# Mutating a helical minibinder against a bacterial NIPSNAP protein

A lone arginine stood out among the acidic residues of the binding site, on a loop beside helices bearing alanines and valines. The target was a bacterial NIPSNAP domain-containing protein, and the binder was a 66-residue minibinder that met it with two helices. All structures and binding effects described here were inferred by computation, not observed in experiments.

Target sequence: MLVEERIYVLHTEVRLADYLETYENVGLPAQRRLLGGFLGYFVTEFGVQNQLTHLWAYEDLEQRRERRALLAQDADWQACLAVIRPMIRTMENKIMYPTSFSPIRSLPVSSTDEGTAFAWPQA

Starting binder sequence: SERERKQAAVDALYEAFVYSSKLKKNSPLRKILQRIIKKLAKRFLRESPEWRGNPTSKKLAKLVGV

Each design was made from, and compared with, the best one so far, called the working design.

## Leucine 29 to aspartate

Binder Leu29, in the second helix, rested against target Val26 and Asp76. Mutating it to aspartate was predicted to be very harmful. No reliable binding mode emerged, probably because a carboxylate would repel Asp76 and be poorly solvated beside the valine.

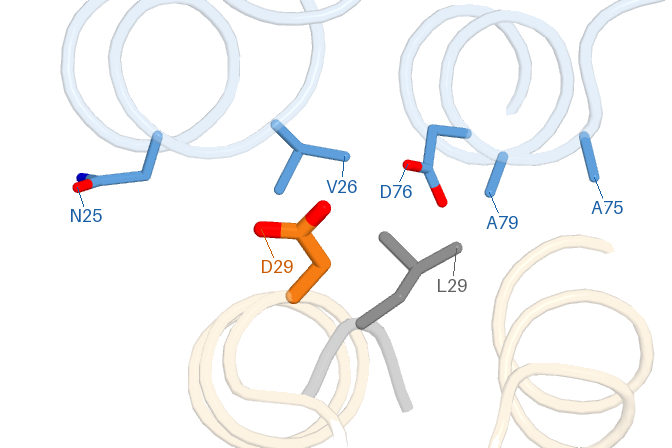
Leucine 29 (gray) to aspartate (orange), with target residues in blue, including Val26 and Asp76. The close-ups each come from a single predicted structure, whose polar contacts are dashed; the text goes by what most predictions agree on, which may be fewer bonds.

## Isoleucine 36 to leucine and arginine 43 to tryptophan

Further along that helix, Ile36 touched target Glu21 and Thr22, while binder Arg43 lay against target Arg15 and formed a salt bridge with Asp18. Leucine at 36 with tryptophan at 43 was predicted to do severe harm. The binder could not be placed confidently. Losing the bridge may have contributed, but the two mutations were not tested separately.

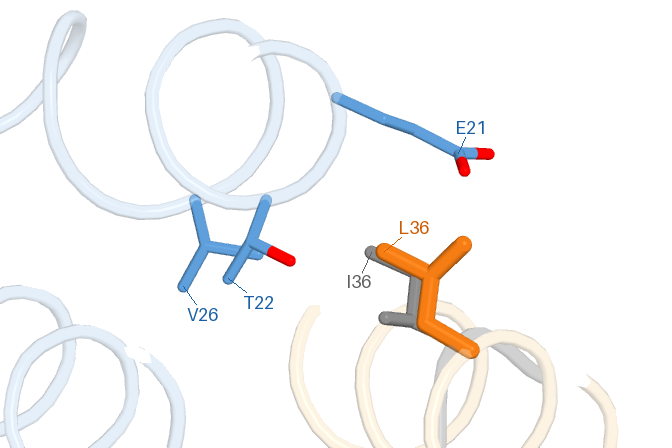
Isoleucine 36 to leucine, overlaid on the earlier design's pose, with target Glu21, Thr22 and Val26.

## Leucine 33 to tyrosine

Tyrosine replaced the second helix's Leu33, which contacted target Ala79. The predicted effect was strongly harmful, and the complex became uncertain. A rigid ring with a polar tip may have been too much for this space between target helices.

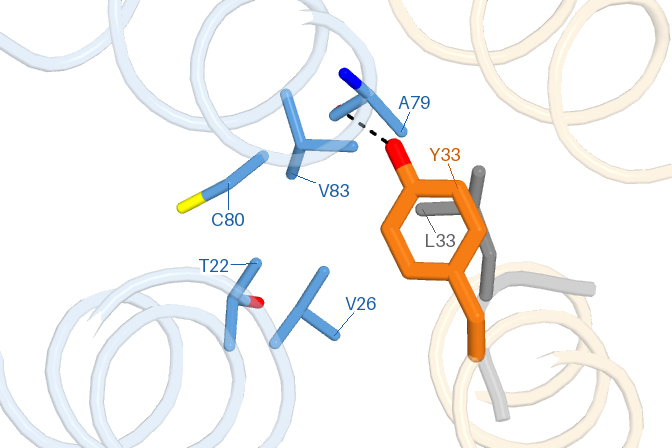
Leucine 33 to tyrosine, with target Val26, Ala79 and Val83.

## Leucine 29 to methionine

This design put methionine where binder Leu29 met target Val26 and Asp76. It was predicted to be harmless but no improvement, so leucine stayed. Methionine kept both contacts, suggesting that either nonpolar chain could serve.

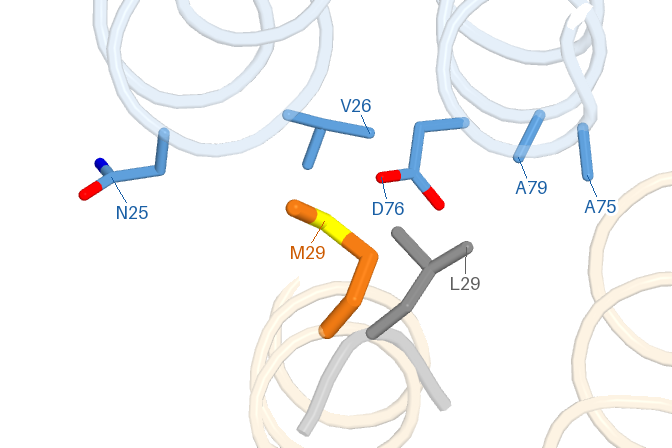
Leucine 29 to methionine, beside target Val26 and Asp76.

## Arginine 43 to valine

Binder Arg43, paired with target Asp18 despite the like charge of nearby Arg15, became valine. This was predicted to be harmful and left no dependable pose. A short, neutral side chain could not form the salt bridge and probably could not reach Arg15.

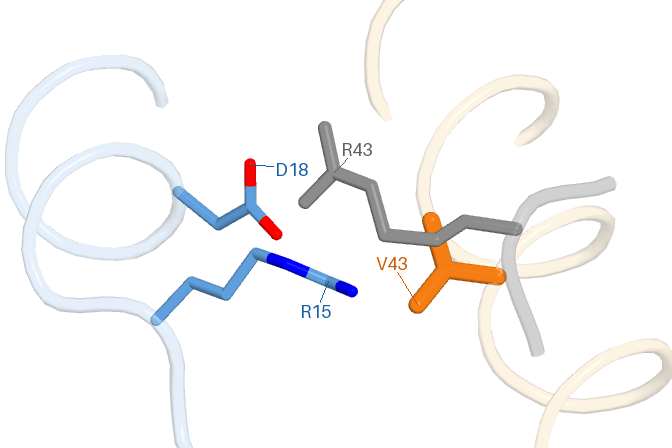
Arginine 43 to valine, with target Arg15 and Asp18.

## Arginine 43 to glutamate

Glutamate reversed the charge of binder Arg43, next to target Arg15 and Asp18. The mutation was predicted to be harmful, with the binder's placement unresolved. Any attraction to Arg15 apparently failed to offset facing Asp18 with another acid.

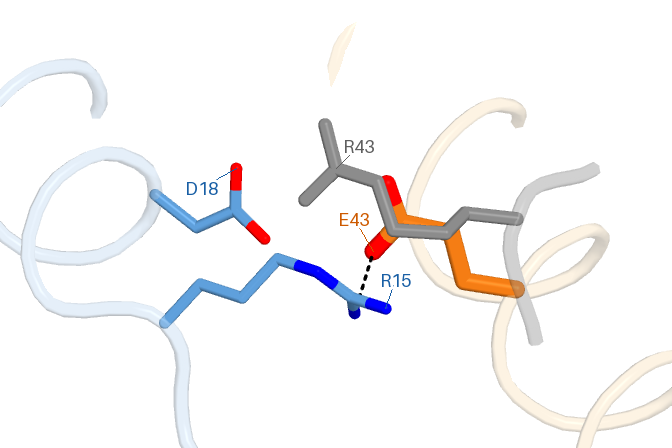
Arginine 43 to glutamate, with target Arg15 and Asp18.

## Leucine 40 to lysine

Leu40, in the binder's second helix, leaned on target Asp18 and was mutated to lysine. The predicted harm was large, and no trustworthy complex resulted. Despite the nearby acids, target Val83 and Met87 may have made this spot too nonpolar for a charge.

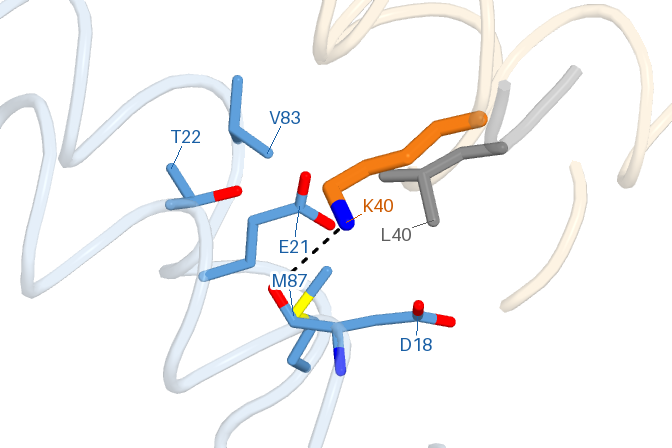
Leucine 40 to lysine, with target Asp18, Glu21, Val83 and Met87.

## Tyrosine 19 to leucine

In the binder's first helix, Tyr19 sat on target Ala79. Leucine there was predicted to be helpful and entered the working design. It kept that contact, while binder Ala16 reached target Val83 and binder Leu23 reached target Ala75. Binder Leu29 left target Val26, and binder Arg35 lost its salt bridge to Glu21. The smaller side chain perhaps let the first helix settle closer.

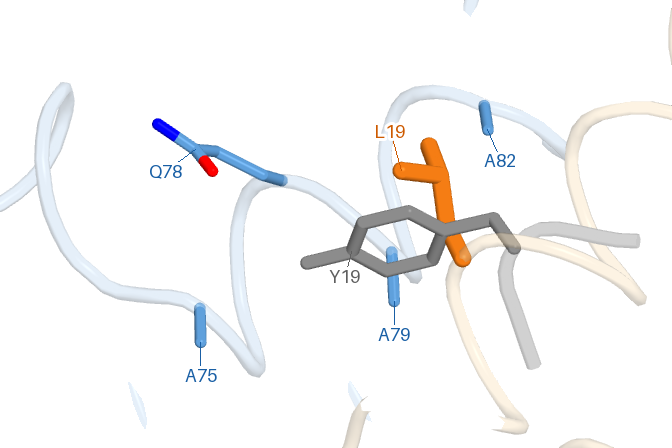
Tyrosine 19 to leucine, with target Ala75, Gln78, Ala79 and Ala82.

## Alanine 12 to glycine

Glycine removed the methyl group of first-helix Ala12, which touched target Pro86. Predicted to be helpful, it was carried forward. Gly12 only grazed the target, but binder Glu15, Leu19 and Leu29 gained contacts with target Ala82, Gln78 and Val26, respectively. The recent Ala16 and Leu23 contacts disappeared, as did that of binder Leu33 with target Ala79. Glycine usually destabilizes helices, so room to reseat may have outweighed that cost.

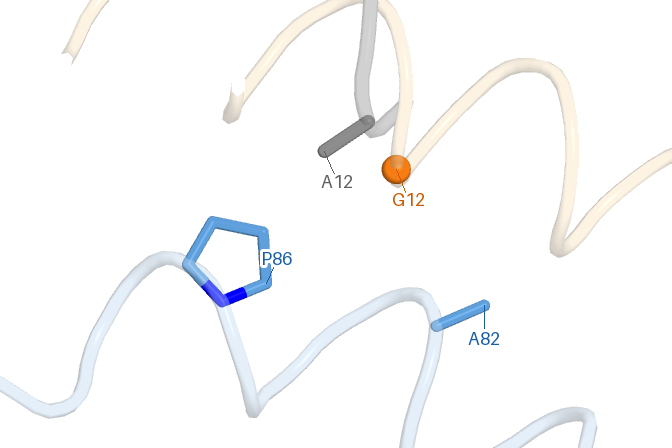
Alanine 12 to glycine, opposite target Ala82 and Pro86.

## Leucine 33 to phenylalanine and leucine 40 to serine

Binder Leu33, now against target Val26, became phenylalanine, and binder Leu40, against target Asp18, became serine. Together they were predicted to be very harmful, giving no credible pose. Crowding at 33, lost nonpolar packing at 40, or both could have been responsible.

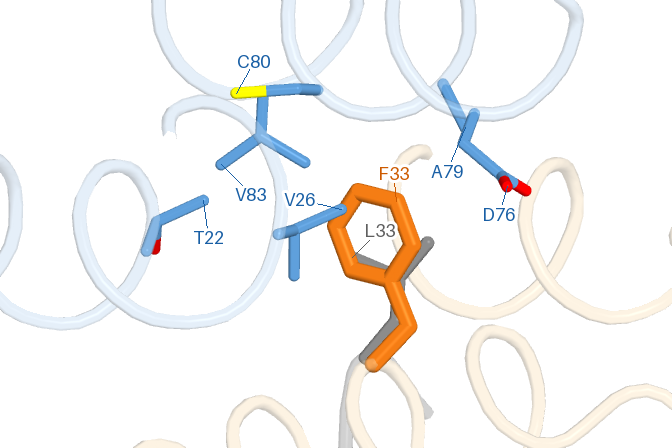
Leucine 33 to phenylalanine, with target Val26, Ala79 and Val83.

## Leucine 23 to methionine

Leu23, in the loop between the binder's interface helices, only brushed target Ala75 and Asp76. Methionine was predicted to help and was kept. It packed against Asp76, and binder Leu33 regained target Ala79, although binder Leu29 drew away from target Val26 and Asp76. The longer, flexible chain probably spanned the gap more easily.

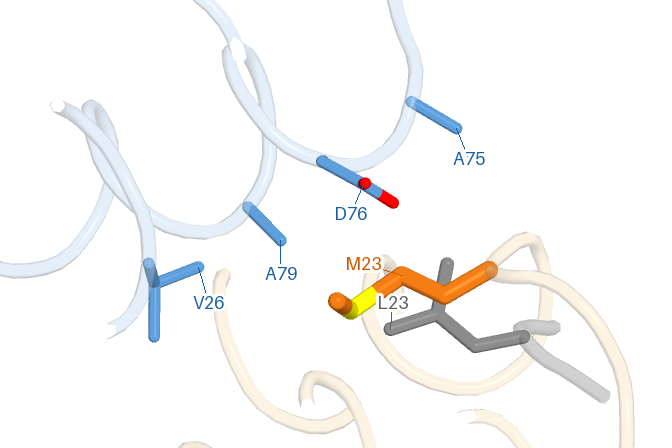
Leucine 23 to methionine, with target Ala75, Asp76 and Ala79.

## Isoleucine 32 to alanine

The second helix's Ile32, which lay on target Asn25, was shortened to alanine. The predicted effect was harmless, and the working design stood. Ala32 hardly reached Asn25, but binder Leu29 picked up target Pro29 and Asp76, and binder Ile36 picked up target Thr22, possibly compensating.

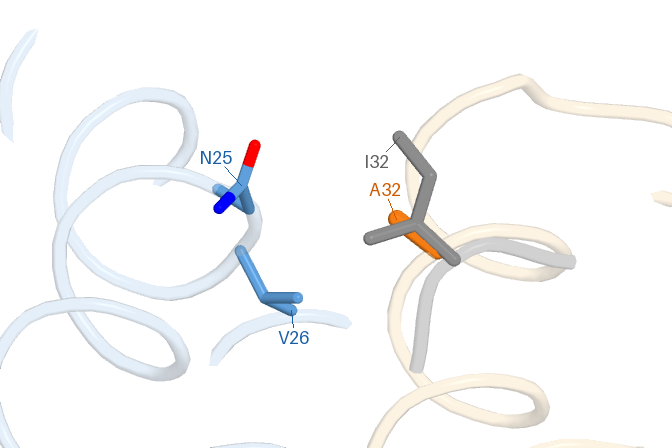
Isoleucine 32 to alanine, with target Asn25 and Val26.

## Lysine 39 to asparagine

Asparagine replaced second-helix Lys39, a salt-bridge partner of target Glu21. This was predicted to be neutral and was not adopted. Asn39 made no lasting target contact, so the bridge seemed to add little, as is common for ion pairs exposed to water.

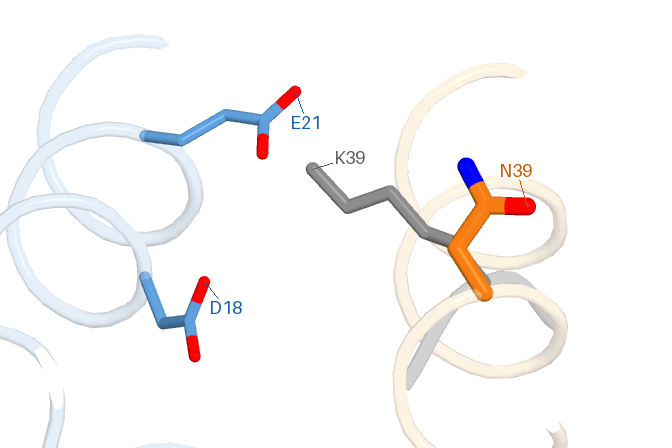
Lysine 39 to asparagine, near target Asp18 and Glu21.

## Arginine 5 to isoleucine and lysine 22 to histidine

In the first helix, Arg5 touched target His11 and formed a salt bridge with Glu13, while binder Lys22 skimmed target Ala75. Isoleucine at 5 with histidine at 22 was predicted to be harmless, without benefit, and neither was kept. Ile5 retained only His11, and His22 stayed marginal. This bridge also looked dispensable, though the mutations might have offset each other.

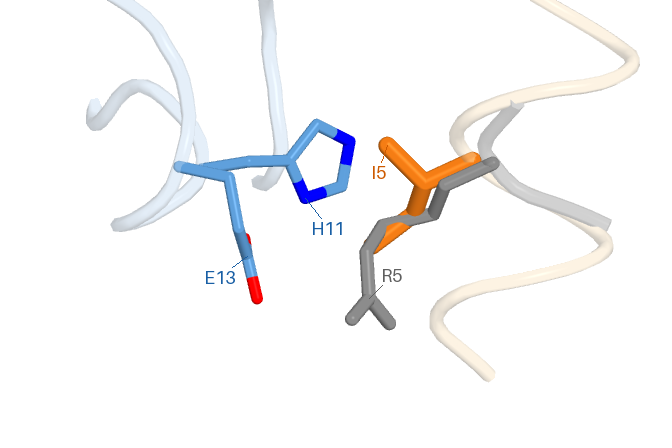
Arginine 5 to isoleucine, with target His11 and Glu13.

## Leucine 19 to glutamine

Binder Leu19, which covered target Gln78 and Ala79, was mutated to glutamine. That was predicted to be highly harmful. Gln19 held Ala79 but lost Gln78, and its polar amide was likely a poor partner for the alanine's methyl group.

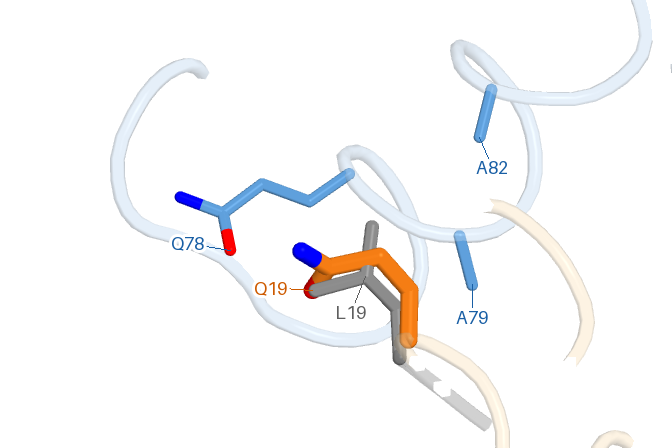
Leucine 19 to glutamine, with target Gln78, Ala79 and Ala82.

## Leucine 40 to aspartate

Aspartate took the place of binder Leu40 against target Asp18. Severe harm was predicted. Asp40 sat close to target Asp18 and Glu21, so repulsion probably compounded the loss of nonpolar packing.

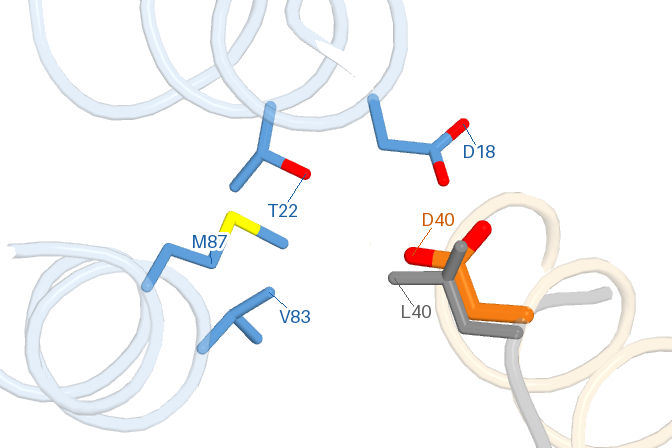
Leucine 40 to aspartate, with target Asp18, Val83 and Met87.

## Leucine 13 to tyrosine

First-helix Leu13, then in contact with target Val83, became tyrosine. The mutation was predicted to be harmful. Tyr13 found no stable target contact, although binder Ile36 gained target Thr22. The ring may not have fitted where leucine had.

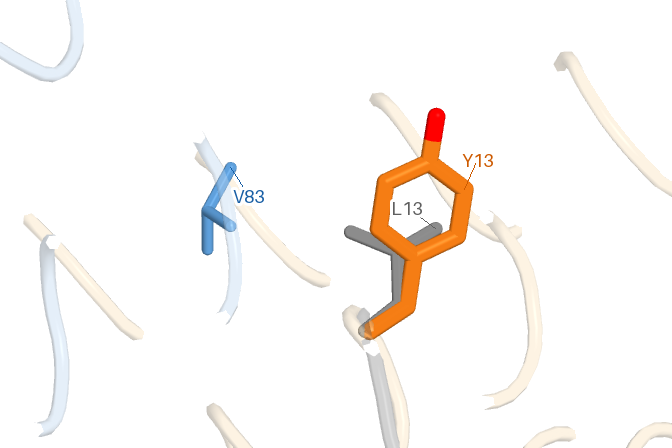
Leucine 13 to tyrosine, with target Val83.

## Alanine 16 to glycine and leucine 29 to glutamine

First-helix Ala16 rested on target Ala82, while binder Leu29 lightly touched target Asn25, Val26, Pro29 and Asp76. Glycine at 16 with glutamine at 29 was predicted to be helpful, and both joined the working design. Gly16 only grazed target Ala79, Ala82 and Val83, and Gln29 stayed as peripheral as leucine. The contacts did not explain the gain, and neither mutation could be credited alone.

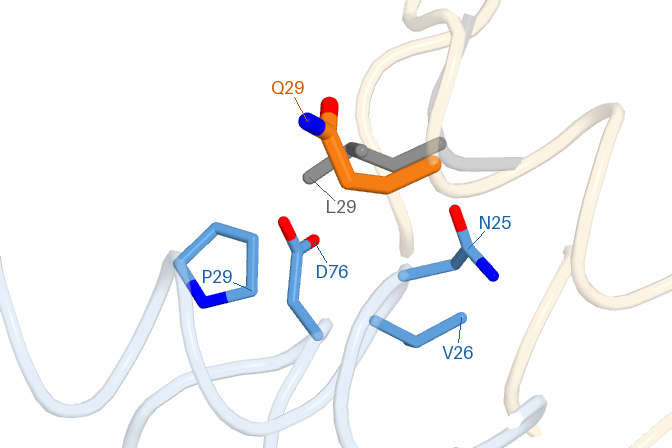
Leucine 29 to glutamine, with target Asn25, Val26, Pro29 and Asp76.

## Leucine 33 to methionine

Binder Leu33, between target Val26 and Ala79, was mutated to methionine. This was predicted to be harmless but no better, so leucine remained. Met33 added target Thr22 and Val83, and binder Leu13 also met Val83. A flexible chain apparently fitted where rings might not, though extra contacts brought no predicted advantage.

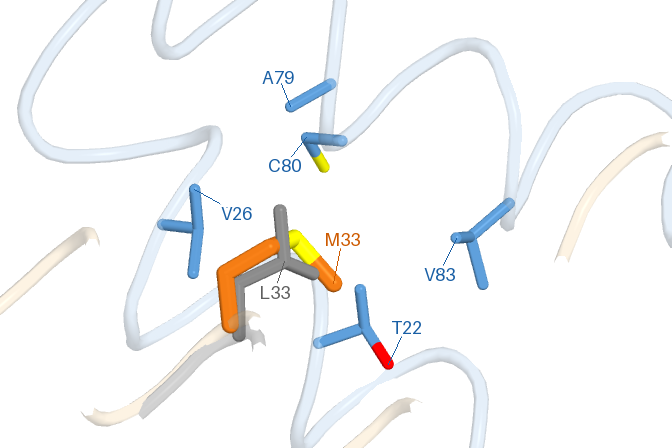
Leucine 33 to methionine, with target Thr22, Val26, Ala79 and Val83.

## The final design and the target's preferences

The best design carried alanine 12 to glycine, alanine 16 to glycine, tyrosine 19 to leucine, leucine 23 to methionine and leucine 29 to glutamine. It was predicted to be far better than the start, with a confidently modelled interface.

Final binder sequence: SERERKQAAVDGLYEGFVLSSKMKKNSPQRKILQRIIKKLAKRFLRESPEWRGNPTSKKLAKLVGV

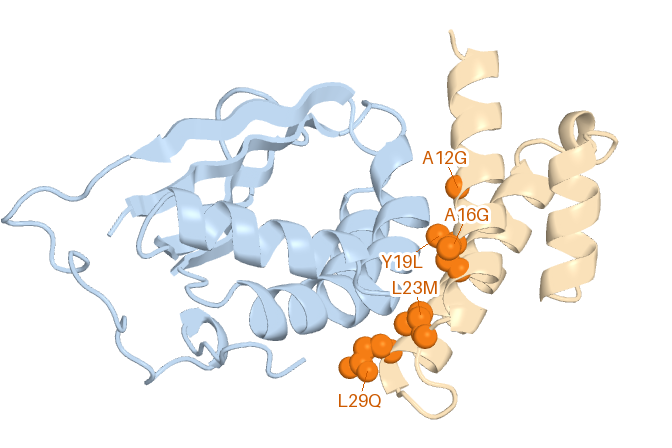
The final complex, with the target pale blue, the binder pale orange and side chains that differ from the start as orange spheres.

The predictions favored an interface carried by medium-sized nonpolar binder residues: leucine at 19 over target Gln78 and Ala79, methionine at 23 reaching Asp76 and Ala79, leucine or methionine at 33 against Val26 and Ala79, and leucine at 40 beside Asp18. They also favored glycine at binder position 12, facing target Pro86, and Gly16 with Gln29 as a pair.

Among the binder's charged residues tested, Arg43 mattered most, bridging to target Asp18 and lying against Arg15, which in turn paired with the unmutated binder Glu47. Binder positions 5, 22, 32 and 39 tolerated the mutations tried. The predictions argued against tyrosine at 13, 19 or 33, glutamine at 19, aspartate at 29, either charge at 40, and giving up the arginine at 43.